# Designing a minibinder for a DUF1428 protein

A glutamate on a strand, with helices and loops around it, puts a negative charge in this site on the DUF1428 domain-containing protein from Nitrosocosmicus. Facing it is a helical binder of 66 residues.

Target: MGLTMGKMILMDTAENDRREEGNYVEFVLYRIPKKNHEPMLQTVRRIIDIVAKEDVRFDCFGLIGSEDLPGFTNITKTMSANPGDEEIWINMVSYKGRQHRDEIVAKISNDKESQEIYGKLMSLITPGSGLTNGEFMRLNA

Starting binder: SELSAEEALLMYKIPKFFMEFGVQNEEDLEEAVDELLEIAEEEGIDPEKVRRIARRAYDIYMAGAQ

In silico complex, binder last:
């Protein structure tokens, strides 16, 4: 982990949210068994419906190909995916800012339906495959 | 049983660690918690709180899925 979760919560305030007005984005990369493709789509749709009410955008992407490029590490190697039996997915969750993320997390962590859906999502992922690479701000280019 | 803001964020982040660690059972949970407690000690986070929330996250998100 490397960062203290308690310090991050205490550092966030309403004033900080105004200073971070760009989209705040979290990525989660993971492997799923191919057989779990449809159950995961159904689970993700439920998540999308729930968080859309809170102005949170949830996008989901599946890897369809990759090539070895000089100077780059191939994502299939990084993820150790079995191409015959597994898929690599990316979930991208966009919040208005860090304070918005914290407010929504507080709601969903205290909501029984949300807990059930998140547990379902985790049950469909290949154990040990989850990778969170941190937090991003959407750049306007 | 309502979580504080800090506890809610722990409830959110700890399952991501479990997913990366590969927690599937009680033995895995014990090993994962040991790592979390080392981090908590180094970063000055209350280890009792971390242990309690990690157990709760496991019971809610992981055990019911098995």
């Amino acid at each position: 982990m490397g960062l203290t979760m308690g310090k991050m919560i205490l550092m966030d305030t309403a004033e900080n949210d105004r200073r971070e007005e760009g989209n705040y984005v979290e990525f989660v990369l993971y492997r799923i068994p191919k057989k779990n493709h449809e159950p995961m789509l159904q689970t993700v749709r439920r998540i999308i419906d729930i968080v859309a009410k809170e102005d949170v955008r949830f996008d989901c992407f599946g890897l369809i190909g990759s090539e070895d490029l000089p100077g780059f590490t191939n994502i299939t190697k990084t993820m150790s995916a079995n191409p015959g039996d597994e898929e690599i997915w990316i979930n991208m969750v966009s919040y208005k800012g860090r304070q918005h993320r914290d407010e929504i997390v507080a709601k969903i962590s205290n909501d029984k339906e949300s807990q059930e859906i998140y547990g379902k999502l985790m049950s469909l992922i290949t154990p040990g495959s989850g990778l969170t690479n941190g937090e991003f701000m959407r750049l306007n280019a | 049983s309502e979580l504080s803001a800090e506890e809610a964020l722990l409830m959110y982040k700890i399952p991501k660690f479990f997913m990366e660690f590969g927690v599937q059972n009680e033995e895995d949970l014990e090993e994962a918690v040991d790592e979390l407690l080392e981090i908590a000690e180094e970063e000055g986070i209350d280890p009792e709180k971390v242990r309690r929330i990690a157990r709760r996250a496991y019971d809610i998100y992981m055990a019911g899925a098995q």

All structures and outcomes here are computed predictions, plausible but not verified by measurement. Target residues are always marked as such; all others belong to the binder. Each step mutates the working design, the best one so far.

## Helix 1 and the neighboring helices

Does E20Q/Y61Q undermine the starting design's predicted binding? E20 in helix 1 grazes target G128, G130 and L131, while Y61 in helix 3 rests against target Q115, Y118 and G119.

No, predicted binding improves greatly, and this becomes the working design. Q20 meets target M5 and I9, and Q61 meets target M122. K13 trades a salt bridge with target E135 for a hydrogen bond to the backbone of target L10. An uncharged residue 20 may suit its nonpolar neighbors, but neither mutation can be credited alone.

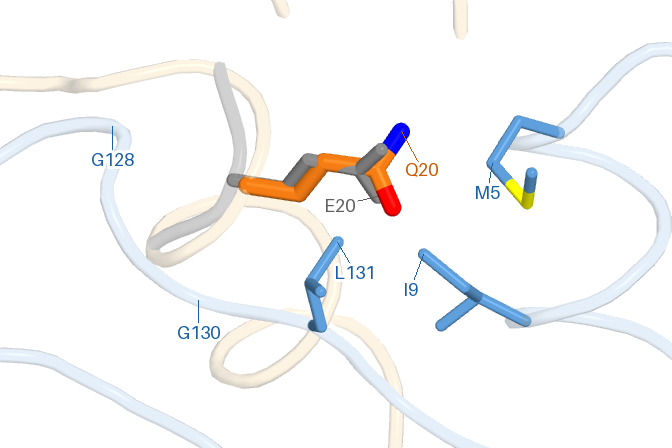
E20Q, old side chain gray and new orange, with target M5, I9, G128, G130 and L131 in blue. Dashes in these pictures mark polar contacts in a single prediction; the text counts only contacts that most of the models share.

True or false: G22Y/E43Y weakens predicted binding? G22, in a loop, brushes target P127 and G128; E43 in helix 2 touches target M11 and forms a salt bridge with target K7.

True, by a wide margin. Both tyrosines lie against those same partners, but the salt bridge is gone, which may explain part of the loss.

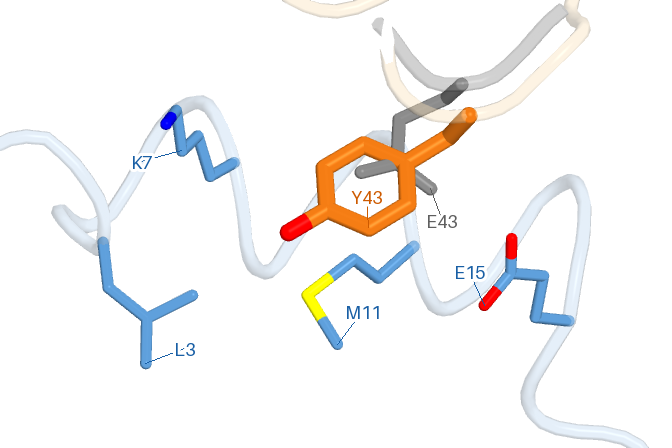
E43Y with target L3, K7, M11 and E15.

## The amino terminus and helix 1

How does E2T affect modelled affinity? E2, in the opening loop, only skims target N110.

Modelled affinity decreases. T2 makes the same faint contact, while E43 loses its salt bridge to target K7.

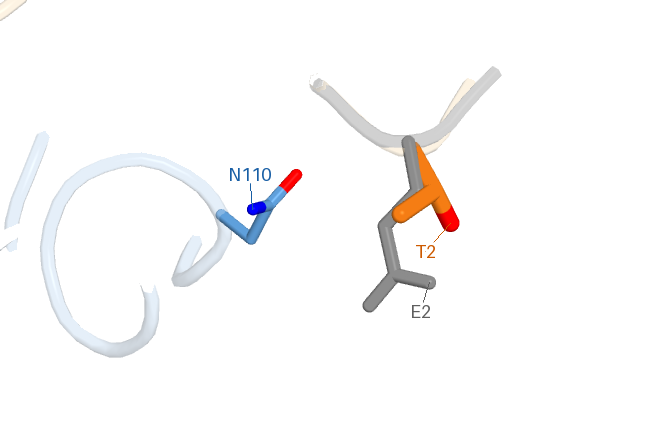
E2T beside target N110.

Does K13R leave predicted binding better or worse? K13 in helix 1 hydrogen-bonds to the backbone of target L10 and pairs with target D12, near the like-charged target R101.

Worse, in the prediction. R13 forms salt bridges with target D12, E26 and E135 but leaves target L10, and F17 and Q20 lose target I9. Extra charge pairs apparently cannot replace that fit.

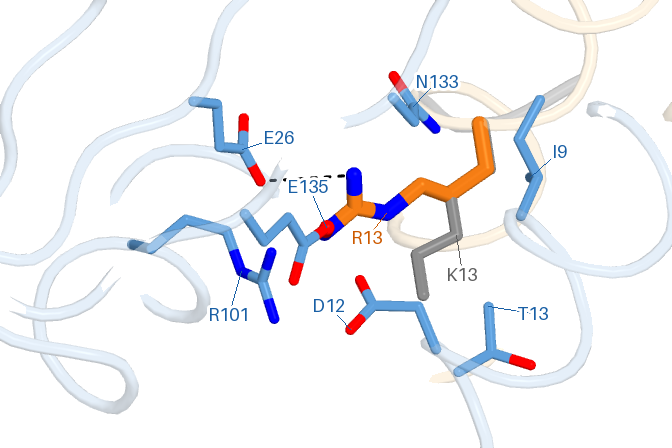
K13R with target D12, E26, R101 and E135.

Does E2Q, removing the charge beside target N110, undermine the working design?

Yes, binding is expected to weaken. Q2 settles against target N110, and E42 replaces E43 as the partner of target K7. With threonine also worse, the negative charge may matter here, perhaps by stabilizing the start of helix 1.

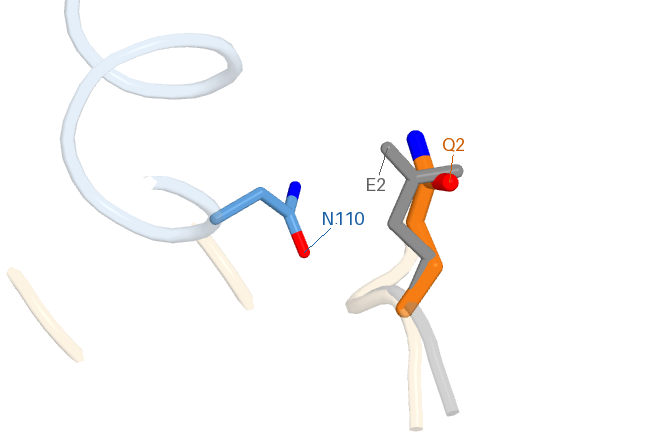
E2Q beside target N110.

True or false: E2K/K13R, changing the residues beside target N110 and target L10 and D12, lowers predicted affinity?

True, it is predicted to bind less well. K2 hardly reaches target N110, R13 has no stable partner, and F17 loses target G6 and I9. This fits the earlier results at both positions without isolating either.

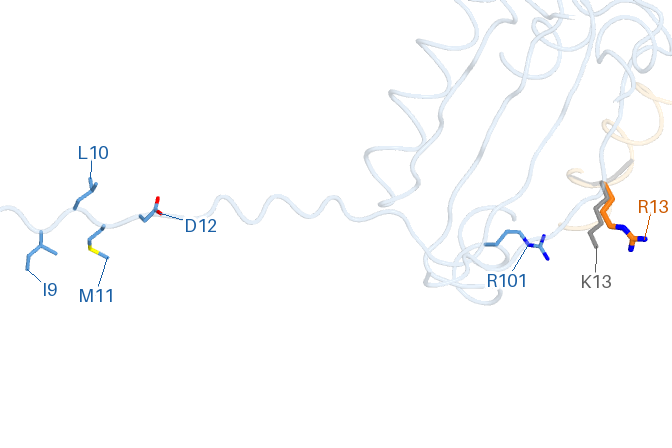
K13R with target I9, L10, M11, D12 and R101.

What does F17I do to computed affinity? F17 in helix 1 lies against target G6 and I9.

Computed affinity falls. I17 makes no lasting contact, and K13 loses target L10 and D12. The shorter, branched side chain probably cannot reach the surface that the ring covers.

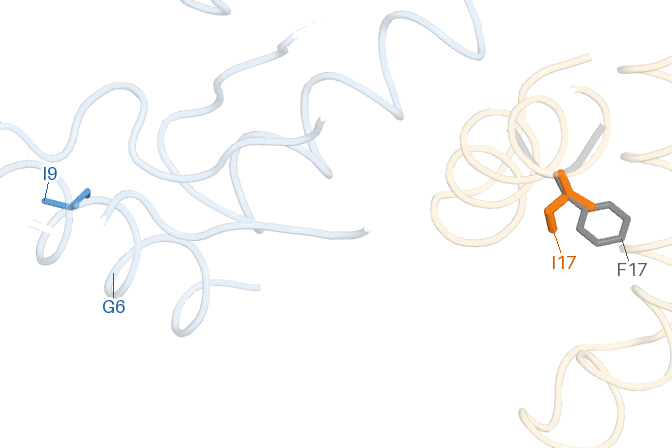
F17I with target G6 and I9.

## Around the edges of the interface

Is predicted binding better or worse with F21L/L36F? F21 in helix 1 grazes target G128, and L36 in helix 2 nestles against target L10.

It is predicted to be worse. L21 keeps the faint contact, but F36 and K13 both part from target L10. A ring may fit poorly at position 36, though F21L could also contribute.

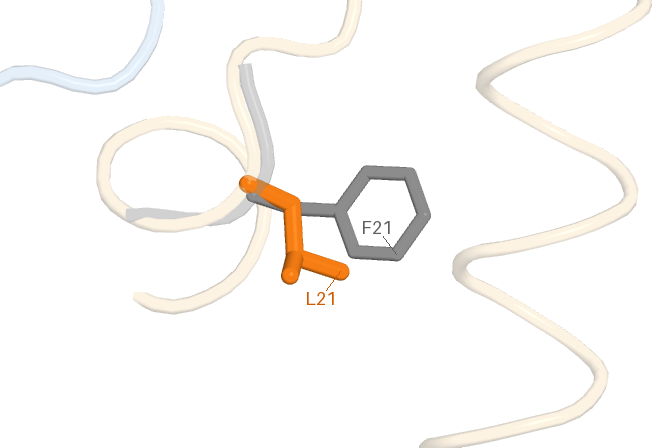
F21L, with no target residue drawn.

Does I14F/G64N undermine the working design? I14 in helix 1 brushes target L10, and the backbone of G64 in helix 3 hydrogen-bonds to target S123.

Yes, predicted binding suffers greatly. F14 has no stable contact, and N64 lies against target E116 and G119, without the hydrogen bond. Added bulk at either position may shift the binder.

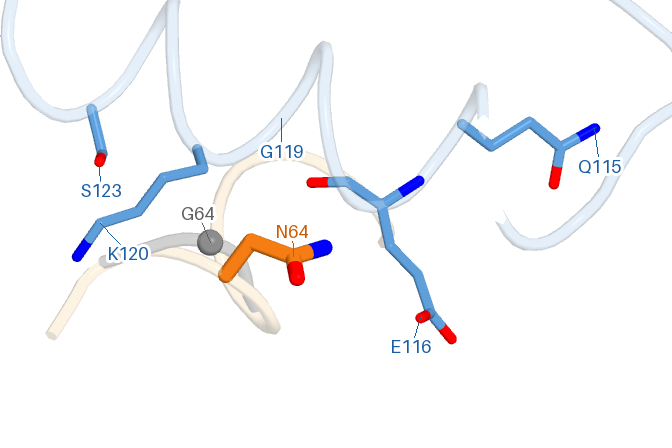
G64N with target E116, G119 and S123.

True or false: R56F reduces modelled affinity? R56 in helix 3 only skims target S109 and Q115.

True, modelled binding is weaker. F56 rests on target Q115, but K13 loses target L10 and D12, so a local gain seems to carry a cost elsewhere.

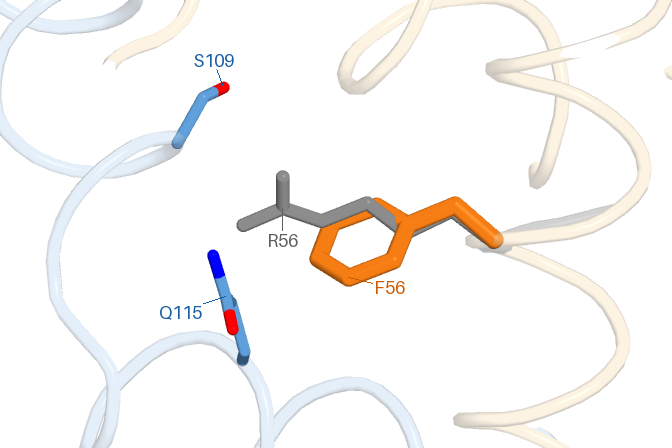
R56F with target S109 and Q115.

How does M11K affect expected affinity? The binder's M11, in helix 1, just reaches target S109.

Expected affinity drops sharply, and no reliable bound arrangement emerges. So faint a contact cannot explain this; the methionine may support the binder's own fold.

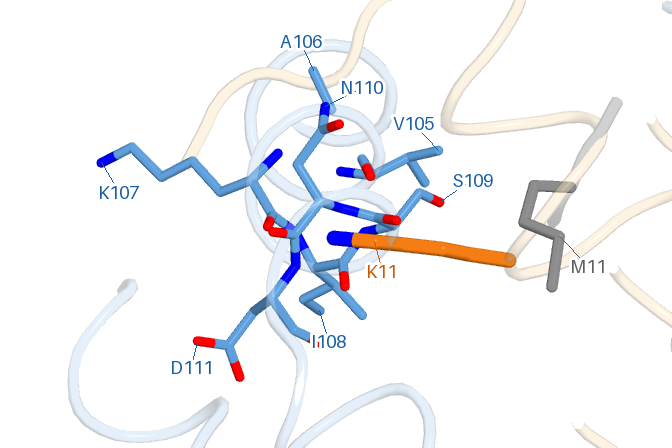
M11K overlaid on the working design's pose, with target V105 through D111.

## The loops and their adjoining helices

Does L3R leave predicted binding better or worse? The binder's L3 lies against target S109 and N110, with a backbone hydrogen bond to the latter.

Far worse, as predicted. R3 holds no stable contact, and A8 loses its hydrogen bond to target S109. Leucine probably seats this end of the binder in a way that a long, charged side chain cannot.

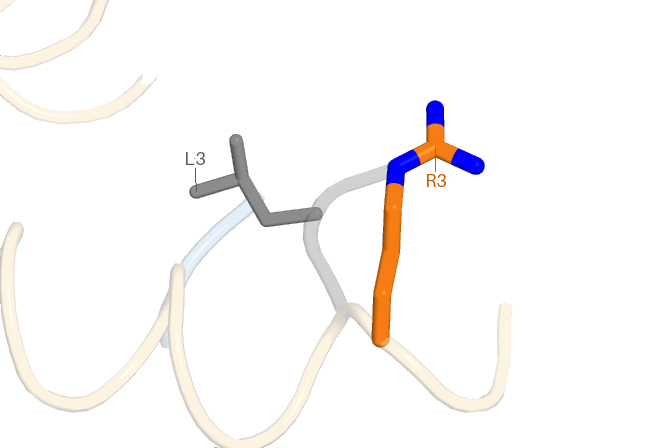
L3R with the old binder overlaid on the new pose and no target residue drawn.

Does Q24P undermine the working design? Q24, in the loop after helix 1, rests against target P127.

No, predicted binding improves, and Q24P joins E20Q/Y61Q in the working design. P24 touches the same target residue, so contacts do not explain the gain. Proline may stiffen the loop in a suitable shape.

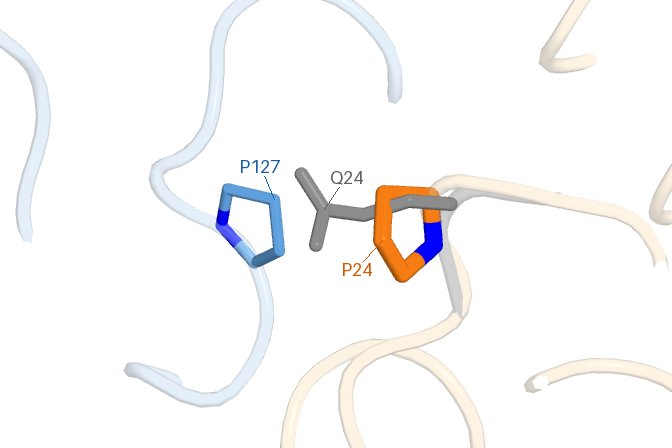
Q24P beside target P127.

## The central face and its flanks

True or false: Y12D/Q20G weakens predicted binding? In helix 1, Y12 hydrogen-bonds to target E26 and Y95 and touches target R101 and V105; Q20 now meets target M1, I9 and G130.

True, predicted binding is far weaker, with no dependable placement on the target. Aspartate may be repelled by target E26, and glycine may loosen the helix; their shares cannot be separated.

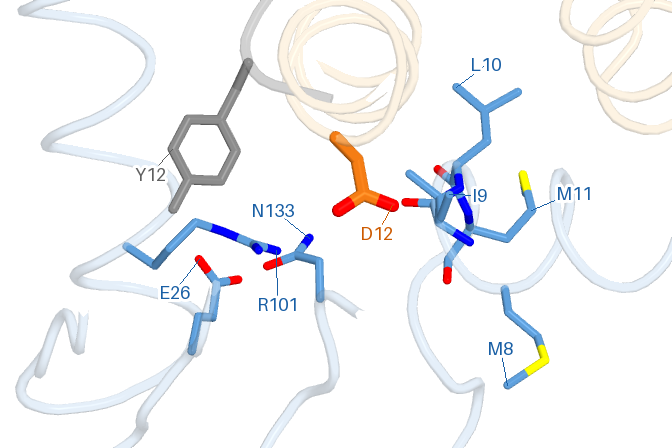
Y12D overlaid on the working design's pose, with target residues including E26, R101 and N133.

What does R56A do to computed affinity? R56 now only grazes target S109.

Computed affinity falls steeply, and the binder's position becomes uncertain. Contacts do not account for this. Since phenylalanine also does worse, arginine may contribute through its charge or the binder's fold.

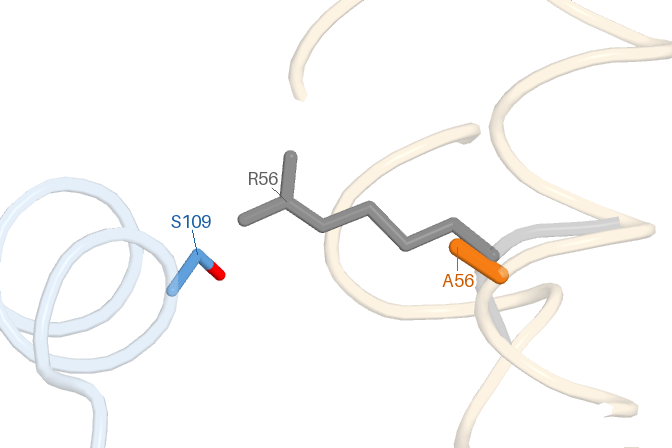
R56A overlaid on the working design's pose, with target S109.

Is predicted binding better or worse with Q20L, which replaces the amide lying against target M1, I9 and G130?

It is predicted to be much worse. L20 finds no stable partner, while P15, E38 and I45 lose target Y118, L3 and M11, respectively. Taken with the glutamate and glycine variants, this suggests a preference for a neutral, polar side chain.

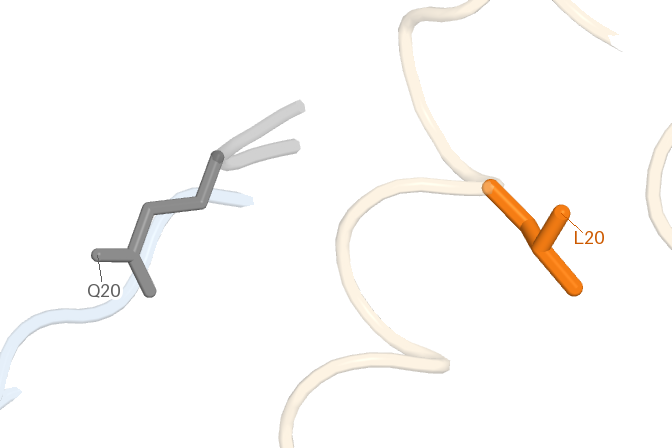
Q20L with the old binder overlaid on the new pose and no target residue drawn.

Does M19S/I39Q undermine the working design? M19 in helix 1 sits among target V28, M122 and I125, hydrogen-bonding backbone to backbone with target G128 through G130. I39 in helix 2 covers target G6, K7 and L10.

Yes, predicted binding deteriorates severely, and no convincing complex emerges. Both mutations put polar groups where nonpolar ones fit, so either could be responsible.

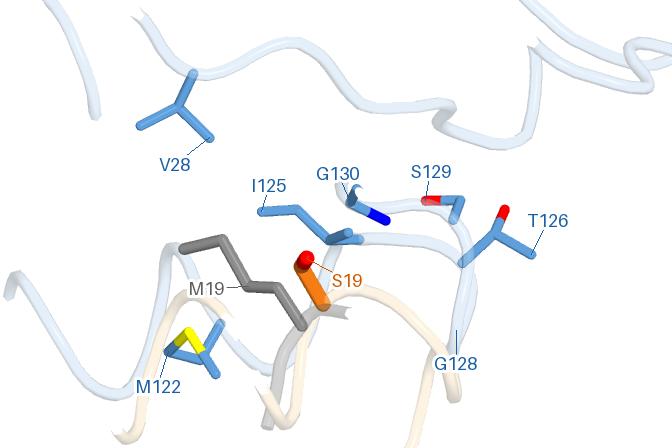
M19S overlaid on the working design's pose, with target V28, M122, I125 and G128 through G130.

True or false: K13N/F17Y lowers modelled affinity? K13 engages target L10 and D12, and F17 now lies against target M1 and G6.

True, modelled affinity is far lower. Neither new residue keeps a stable contact. Asparagine lacks lysine's reach and charge, and tyrosine's hydroxyl may be hard to bury; either could contribute.

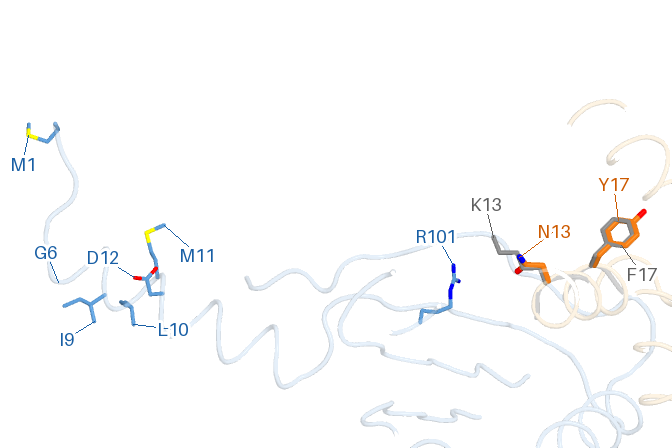
K13N/F17Y with target M1, G6, I9 through D12 and R101.

## What the target wants from a binder

The best design carries E20Q/Q24P/Y61Q and is predicted to bind far better than the starting one.

Its sequence: SELSAEEALLMYKIPKFFMQFGVPNEEDLEEAVDELLEIAEEEGIDPEKVRRIARRAYDIQMAGAQ

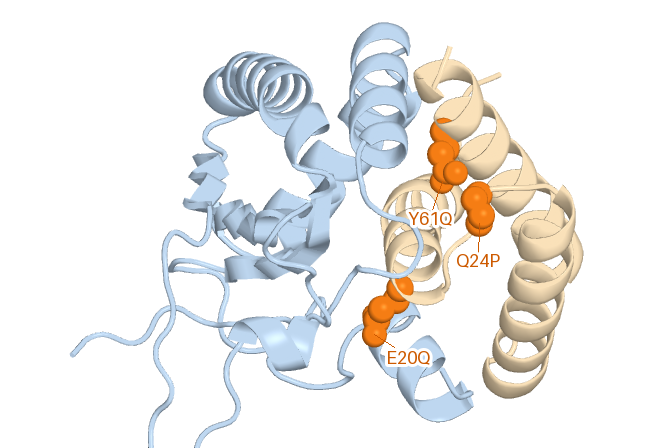
The whole final complex, target pale blue and binder pale orange, with side chains that differ from the start as orange spheres.

The predictions favor an interface built around helix 1. Y12 offers a ring and hydroxyl to target E26 and Y95, K16 pairs with target E26, and nonpolar M19 lies among target V28, M122 and I125. Toward the target's amino-terminal stretch, they favor lysine at 13, phenylalanine at 17 and glutamine at 20.

Helix 2 adds nonpolar L36 and I39 and acidic E43, and helix 3 adds Q61 and G64, although these, like Y12 and M19, are tested only in paired mutations. At the margins, the predictions prefer leucine at 3 and proline at 24.

They argue against shrinking the nonpolar contacts or making them polar, adding bulk indiscriminately, and trading K13's fit for more salt bridges. They also favor keeping E2, M11 and R56: a residue that makes little contact with the target is not necessarily free to change.